Substitutions in a minibinder against a Sulfoacidibacillus YgaP-like protein

The target is the inner membrane protein YgaP-like transmembrane domain-containing protein from Sulfoacidibacillus.

Target sequence: MEEDRKKWPPTTRRVALHTSRAIIREIEARTIANVARYSLRSGEAVSHRLSQLEREWDTDRIIEAMAGTFVVMGTLLGVTINRRWFFVSALAGGFLVSHAFSGWCPSLPVLRKLGARTAEEIAEERMALKVLRGDFKPTTHVHEALAQTRMV

Starting binder sequence: SRRLASLIARLFALSIIFIFGAFAYGQPDDPEGNRLKPRAKPVARGIADFLLAVVEADLRRLRRRRRRRR

Predicted complex (target, then binder):
């Protein structure tokens, strides 16, 4: 029973639970430096940075793109050249399933060392910039509260 | 066919390079994070070159088998 809870990590921290503390600190330092770099700039410069953050590929997108590519191409090569390429497709699919359930796959440590951030880590920088810009004001209306979080 | 397999292999290699390029291009240009771009290219090329070499070896093996049967 306790192992089942350990195998089903929270949505927002799946990848972070499998990332070394040294890499996490490096990513946090990068976030702090970037927020500081843009904190005194114009609202237009901050908006440009926020747009860059929306285009940044998170770890999930990279893993999904890579695994999907290997599955498709391994299957096609298995049909055309050598049936052993189906093994590549099966491994890629298995790695994708492992990532979906636990947040870990064999390629994850490499991606994290390369500086890939989770969607949550990217959102952290985004929110810090919006807080410093002064985007959030007290409100009692749900749609206004949501609009404040969505404003670029 | 060999032509189809060769095309699939080239598309595979290009897809890997494209994915790493999109990943690296999407990263901000900052002093602390710029190390990703220099590392992403060698990793992508290494993977692509390895895959192309394996496919080429398989194609040579298939060509030799066809020539022996004739």
């Amino acid at each position: 029973m306790e192992e089942d809870r350990k195998k089903w990590p929270p949505t927002t921290r799946r990848v972070a639970l499998h990332t070394s503390r040294a890499i996490i600190r490096e990513i946090e330092a990068r976030t702090i430096a970037n927020v500081a770099r843009y904190s005194l700039r114009s609202g237009e410069a901050v908006s440009h940075r926020l747009s860059q953050l929306e285009r940044e590929w998170d770890t999930d997108r990279i893993i999904e793109a890579m695994a999907g590519t290997f599955v498709v191409m391994g299957t096609l090569l298995g049909v055309t050249i050598n049936r052993r390429w189906f093994f590549v497709s099966a491994l890629a699919g298995g790695f994708l399933v492992s990532h979906a359930f636990s947040g870990w796959c064999p390629s994850l440590p490499v991606l994290r060392k390369l500086g890939a951030r989770t969607a949550e880590e990217i959102a952290e920088e985004r929110m810090a910039l919006k807080v410093l810009r002064g985007d959030f004001k007290p409100t009692t209306h749900v749609h206004e509260a949501l609009a404040q979080t969505r404003m670029v | 066919s060999r032509r189809l397999a060769s095309l699939i292999a080239r598309l595979f290699a290009l897809s890997i390079i494209f994915i790493f390029g999109a990943f690296a291009y999407g990263q901000p240009d900052d002093p602390e994070g710029n190390r990703l771009k220099p590392r992403a290219k060698p990793v992508a090329r290494g993977i692509a070159d390895f895959l192309l070499a394996v496919v080429e070896a398989d194609l040579r093996r298939l060509r030799r088998r066809r020539r022996r049967r004739r």

All structures and effects on binding described here are computed, not measured.

Design 1. The starting binder is the first incumbent, the best design so far. Its Ile16, in the first helix, rests against target Phe70. Does I16G sacrifice predicted binding strength? Prediction: Yes, strength is sacrificed, and the incumbent stays. The variant has no reliable modelled pose. Glycine removes a nonpolar side chain and tends to loosen helices, so either effect could be responsible.

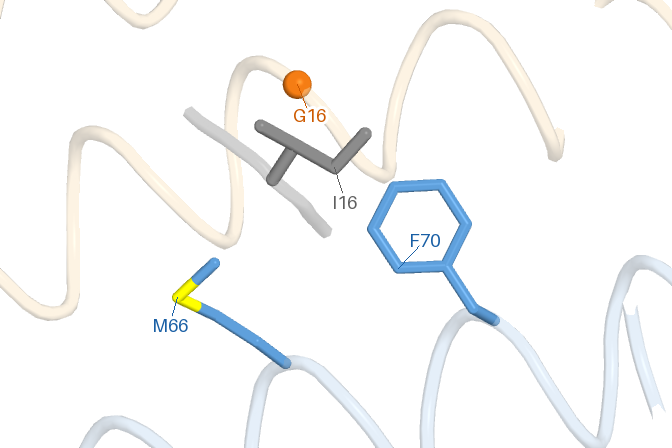
I16G is shown with the old side chain in gray, the new residue in orange, and target Met66 and Phe70 in blue. Only one of the repeated predictions is pictured each time, with dashes for its possible hydrogen bonds; the text follows the consensus of the predictions, so the two can differ.

Design 2. Binder Ser15 grazes target Thr69 and Met73. In the binder's second helix, Ala44 has no steady target contact and Leu59 meets target Ile81. Is S15T/A44G/L59Q harmful or helpful to the complex? Prediction: Helpful, and this becomes the incumbent. Thr15 grazes Thr69, Gly44 stays out of steady contact, and Gln59 still meets Ile81. Binder Ile8 gains target Thr80, while binder Phe12 trades target Phe70 and Leu77 for Val72 and Leu76. Repacking may explain the gain, but no single substitution can be credited.

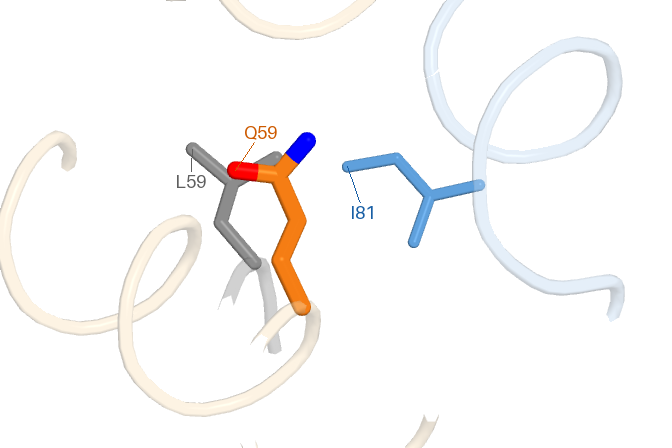
L59Q is shown beside target Ile81.

Design 3. Binder Phe20 lies against target Met66, Asp58 hydrogen-bonds to target Asn82 and Trp85, and Gln59 touches target Ile81. Would F20W/D58R/Q59K hurt how this binder sticks to the target? Prediction: Yes, it is expected to hurt badly, and the incumbent stays. No dependable pose emerges. The larger ring may crowd the interface, or reversing Asp58's charge may break its hydrogen bonds, but these effects cannot be separated.

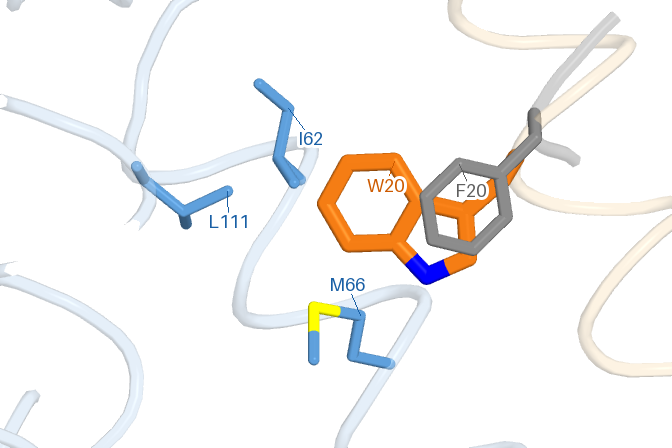
F20W is shown with target Ile62, Met66 and Leu111.

Design 4. Binder Leu4 contacts target Thr80, Ile19 contacts target Trp57, and Pro31 has no steady partner. Does L4A/I19V/P31V sacrifice modelled binding strength? Prediction: No, strength is roughly preserved, though the substitutions are not kept. Ala4 loses its contact, and Val19 only brushes the target. Val31 meets target Ala33, Asn34 and Arg37, and its backbone hydrogen-bonds to Asn34. These gains may offset the losses along the first helix.

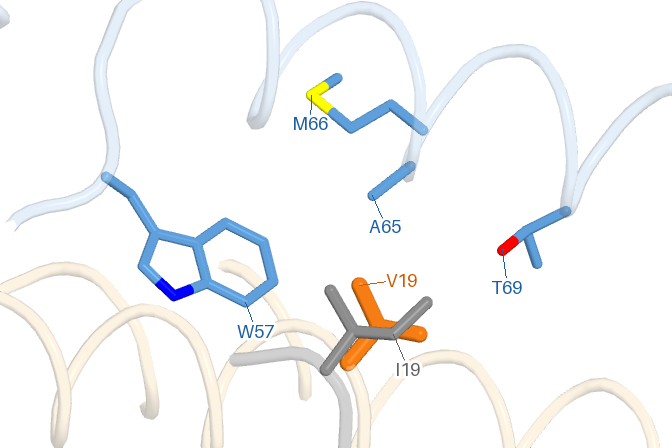
I19V is shown with target Trp57, Ala65, Met66 and Thr69.

Design 5. Asp30, in the loop between the binder's helices, forms a hydrogen bond with target Asn34 and a salt bridge with target Arg49. Is D30S harmful or helpful to the complex? Prediction: Harmful, so Asp30 stays. Serine makes only glancing contact with target Asn34 and Arg37. This arginine-rich patch probably favors a negative charge, which serine cannot supply.

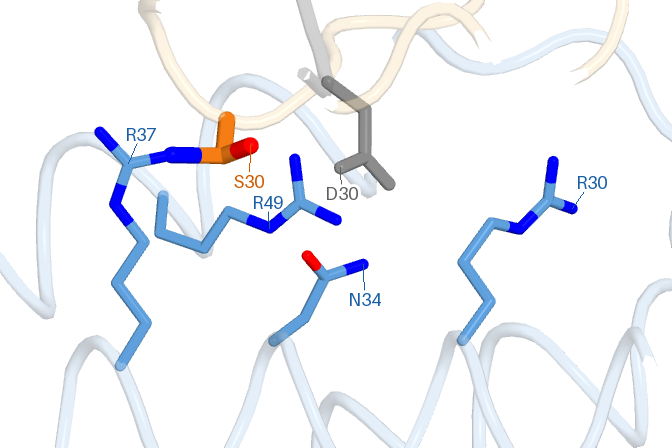
D30S is shown with target Arg30, Asn34, Arg37 and Arg49.

Design 6. Leu51, in the binder's second helix, leans on target Met73. Would L51V hurt how the binder sticks? Prediction: No, it should actually help, and Val51 joins the incumbent. Valine only skims target Phe70, but binder Phe12 returns from target Val72 and Leu76 to Phe70 and Leu77, and binder Thr15 settles against target Thr69. The smaller side chain may give the first helix room to seat better.

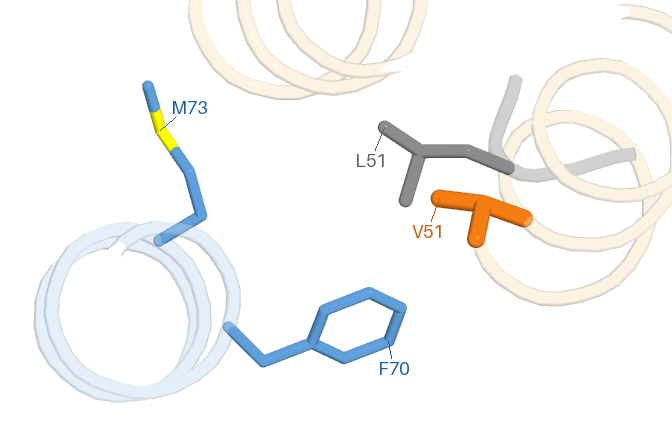
L51V is shown with target Phe70 and Met73.

Design 7. Binder Phe12 sits among target Thr69, Phe70, Met73 and Leu77, while Phe20 meets target Met66 and Val55 meets target Trp85. Does F12M/F20L/V55A sacrifice predicted binding strength? Prediction: Yes, a great deal, and the incumbent stays. The binder can no longer be placed reliably. Removing two aromatic rings and trimming a valine probably strips away too much nonpolar packing, though each substitution's share is unknown.

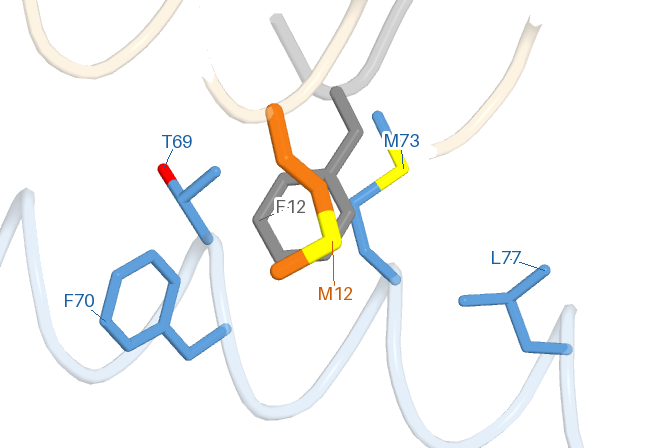
F12M is shown with target Thr69, Phe70, Met73 and Leu77.

Design 8. Ile8, in the binder's first helix, nestles against target Leu76, Leu77 and Thr80. Is I8R harmful or helpful to the complex? Prediction: Very harmful, so Ile8 stays. No trustworthy pose is found. Arginine likely brings a charge into a largely nonpolar patch that offers nothing to balance it.

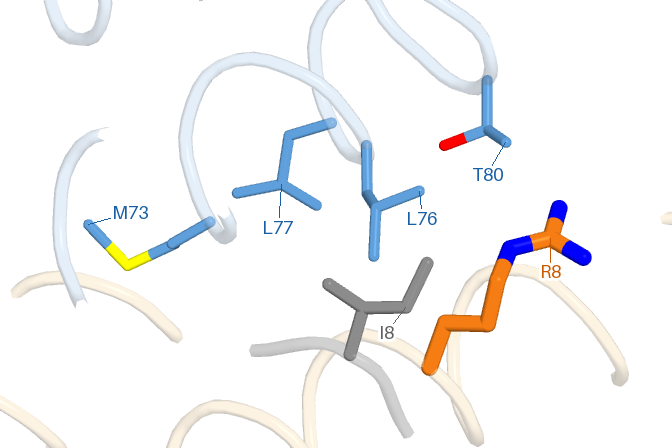
I8R is shown with target Met73, Leu76, Leu77 and Thr80.

Design 9. Ala40, in the binder's second helix, makes no lasting contact with the target. Would A40I hurt how the binder sticks? Prediction: No, it is expected to help, and Ile40 joins the incumbent. Isoleucine reaches target Leu114, which binder Phe23 now touches too. Binder Phe20 gains target Leu111, and binder Gln27 hydrogen-bonds to target Arg30. The larger side chain plausibly completes a hydrophobic cluster, outweighing some lost packing against target Trp57.

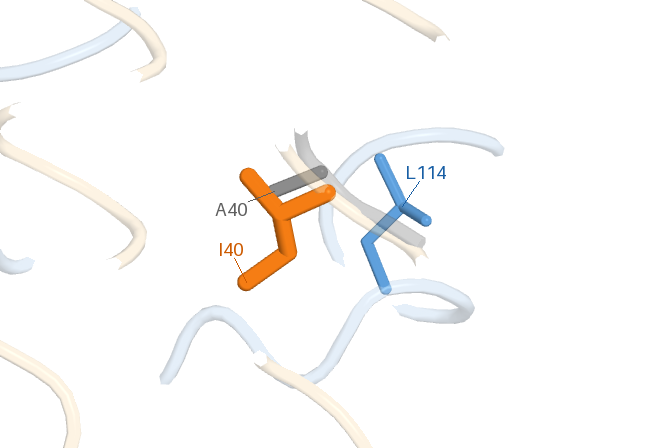
A40I is shown beside target Leu114.

Design 10. Binder Phe20 touches target Met66 and Leu111, Leu36 touches target Leu114 and Gly115, and Arg61 has no steady partner. Does F20L/L36K/R61Q sacrifice computed binding strength? Prediction: Yes, severely, and the incumbent stays. The variant's placement is uncertain. A smaller side chain at binder position 20 and a charge at 36 could both disrupt the hydrophobic cluster, but neither is tested alone.

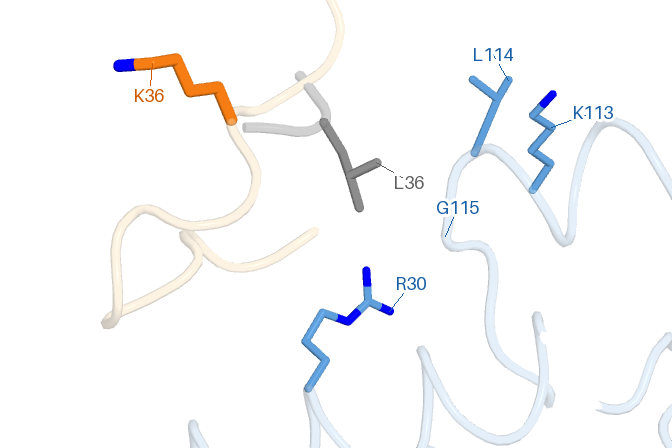
L36K is shown with target Arg30, Lys113, Leu114 and Gly115.

Design 11. Phe50 lies within the binder's second helix, without steady target contact. Is F50P harmful or helpful to the complex? Prediction: Very harmful, so Phe50 stays. No reliable pose results, and direct contacts do not explain the loss. Proline lacks the backbone amide hydrogen that a helix needs, so it probably distorts the binder's fold.

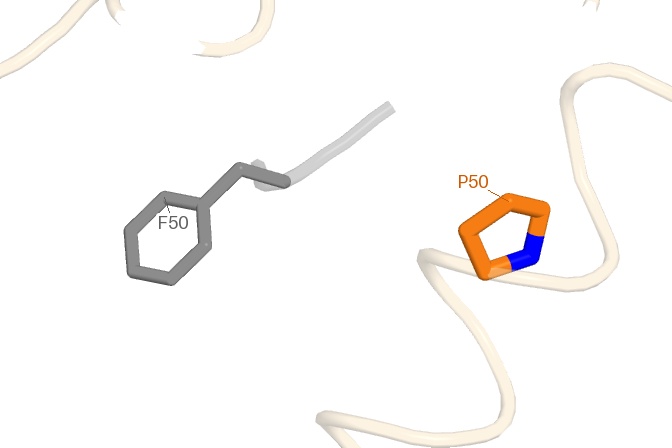
F50P is laid onto the earlier design's pose, with no target residue near enough to draw.

Design 12. Binder Ile8 still contacts target Leu76, Leu77 and Thr80. Would I8V hurt how the binder sticks? Prediction: No, it likely has no real effect, and the incumbent keeps Ile8. Valine gives up Thr80 but holds both leucines. Taken with I8R, this suggests that nonpolar character matters more here than exact length.

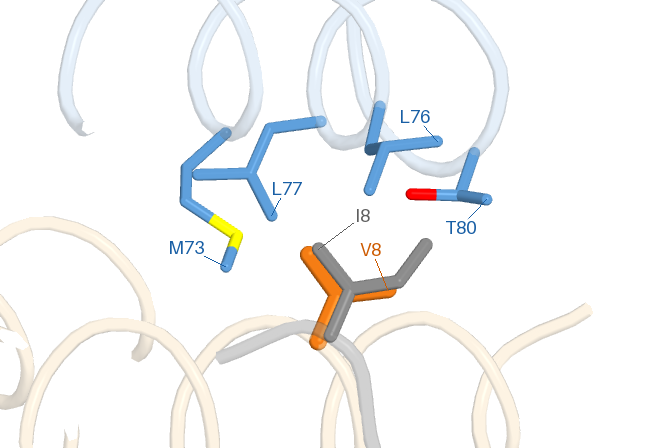
I8V is shown with target Met73, Leu76, Leu77 and Thr80.

Design 13. The ring of binder Phe12 spans target Thr69, Phe70, Met73 and Leu77. Does F12V sacrifice predicted binding strength? Prediction: Yes, by a wide margin, so Phe12 stays. Valine retains only Met73 and Leu77. The pose shifts, with binder Leu4 leaving target Thr80 and binder Thr15 losing its packing against target Thr69. Valine seems too small to anchor the first helix.

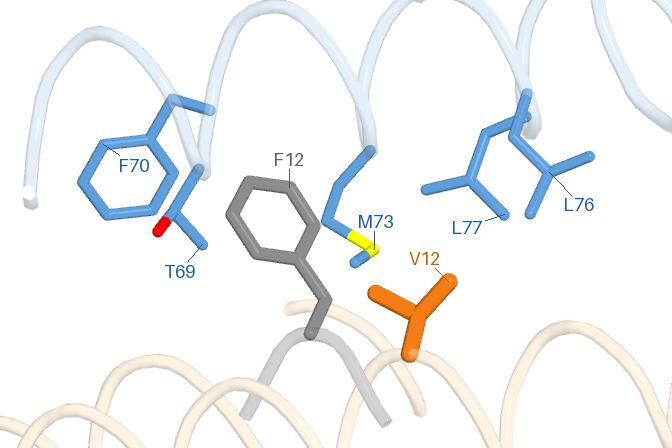
F12V is shown with target Thr69, Phe70, Met73, Leu76 and Leu77.

Design 14. Binder Ile16 now rests against target Met66 and Phe70. Is I16K harmful or helpful to the complex? Prediction: Very harmful, so Ile16 stays. The variant finds no dependable pose. Burying lysine's charge against these nonpolar residues is probably costly. Together with I16G, this points to a need for a substantial hydrophobic side chain.

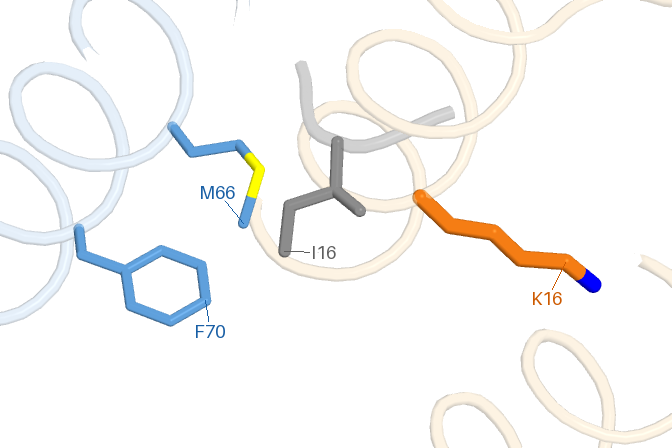
I16K is shown with target Met66 and Phe70.

Design 15. Binder Phe23 contacts target Ile62, Leu114 and Ala116. Gly26, ending the binder's first helix, brushes target Gln52, Arg55, Glu56 and Trp57, and binder Val55 meets target Trp85. Would F23D/G26R/V55I hurt how the binder sticks? Prediction: Yes, it is expected to hurt greatly, and the incumbent stays. The complex cannot be modelled with confidence. Aspartate may put a charge into the hydrophobic cluster, and arginine may not fit where glycine sits, but the cause is not isolated.

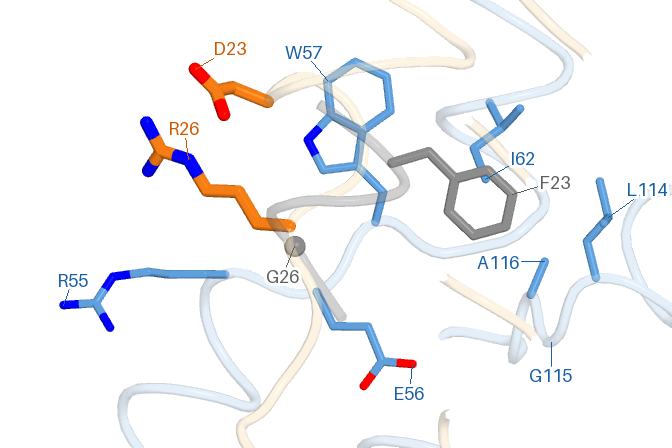
F23D/G26R is laid onto the earlier design's pose, with target residues including Glu56, Trp57, Ile62, Leu114 and Ala116.

Design 16. Binder Phe12 remains against target Thr69, Phe70, Met73 and Leu77. Does F12Y sacrifice modelled binding strength? Prediction: Yes, heavily, so Phe12 stays. Tyrosine keeps Thr69 and Met73 but trades the others for target Val72 and Leu76. Phenylalanine makes the same trade in the improved Design 2, so that alone does not explain the loss. The added hydroxyl may be costly to bury in this mostly nonpolar site.

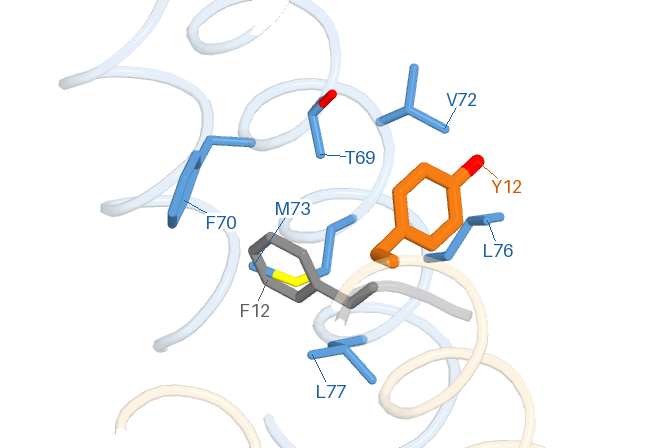
F12Y is shown with target Thr69, Phe70, Val72, Met73, Leu76 and Leu77.

Design 17. Ser1, at the binder's amino terminus, lightly touches target Thr80. Is S1L harmful or helpful to the complex? Prediction: Harmful, so Ser1 stays. Leucine touches Thr80 just as lightly. Farther away, binder Phe20 loses target Leu111 and binder Gln27 loses its hydrogen bond to target Arg30, while binder Ile19 regains target Trp57. The local contacts offer no clear explanation.

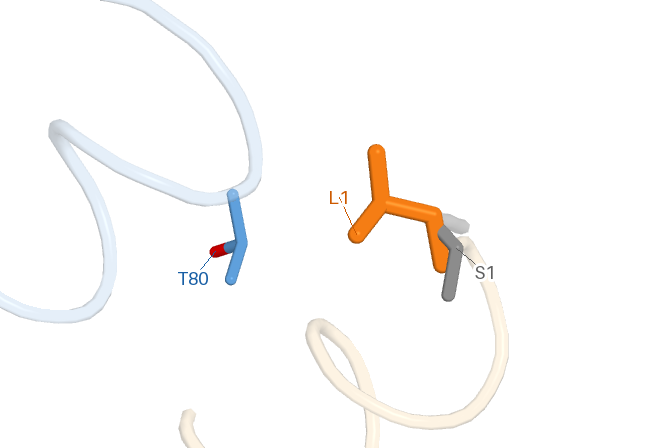
S1L is shown beside target Thr80.

The overall best is Design 9, which carries S15T/A40I/A44G/L51V/L59Q. It is predicted to bind far better than the starting binder, and its interface is modelled with confidence.

Final binder sequence: SRRLASLIARLFALTIIFIFGAFAYGQPDDPEGNRLKPRIKPVGRGIADFVLAVVEADQRRLRRRRRRRR

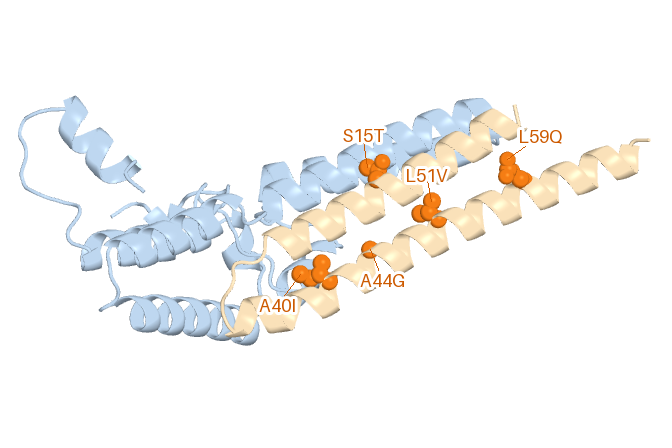
The final complex is shown with the target in pale blue, the binder in pale orange, and side chains that differ from the start as orange spheres.

The predictions favor a hydrophobic face along the binder's first helix. Position 12 prefers phenylalanine against target Thr69, Phe70, Met73 and Leu77, with both valine and tyrosine faring much worse. Position 8 accepts isoleucine or valine beside target Leu76 and Leu77, and position 16 favors isoleucine against target Met66 and Phe70. Binder Phe20, Phe23, Leu36 and Ile40 cover the nonpolar patch around target Leu111 and Leu114, although only Ile40 is tested on its own.

Elsewhere, the predictions favor the acidic binder Asp30 facing target Arg30, Asn34 and Arg49, and valine over leucine at binder position 51. Binder Val55 and Asp58 meet target Trp85, but their individual worth is unresolved. The changes to avoid are charges in the hydrophobic face, glycine at position 16, loss of the charge at position 30, leucine at position 1, and proline in the middle of the second helix, even where it makes no steady contact with the target.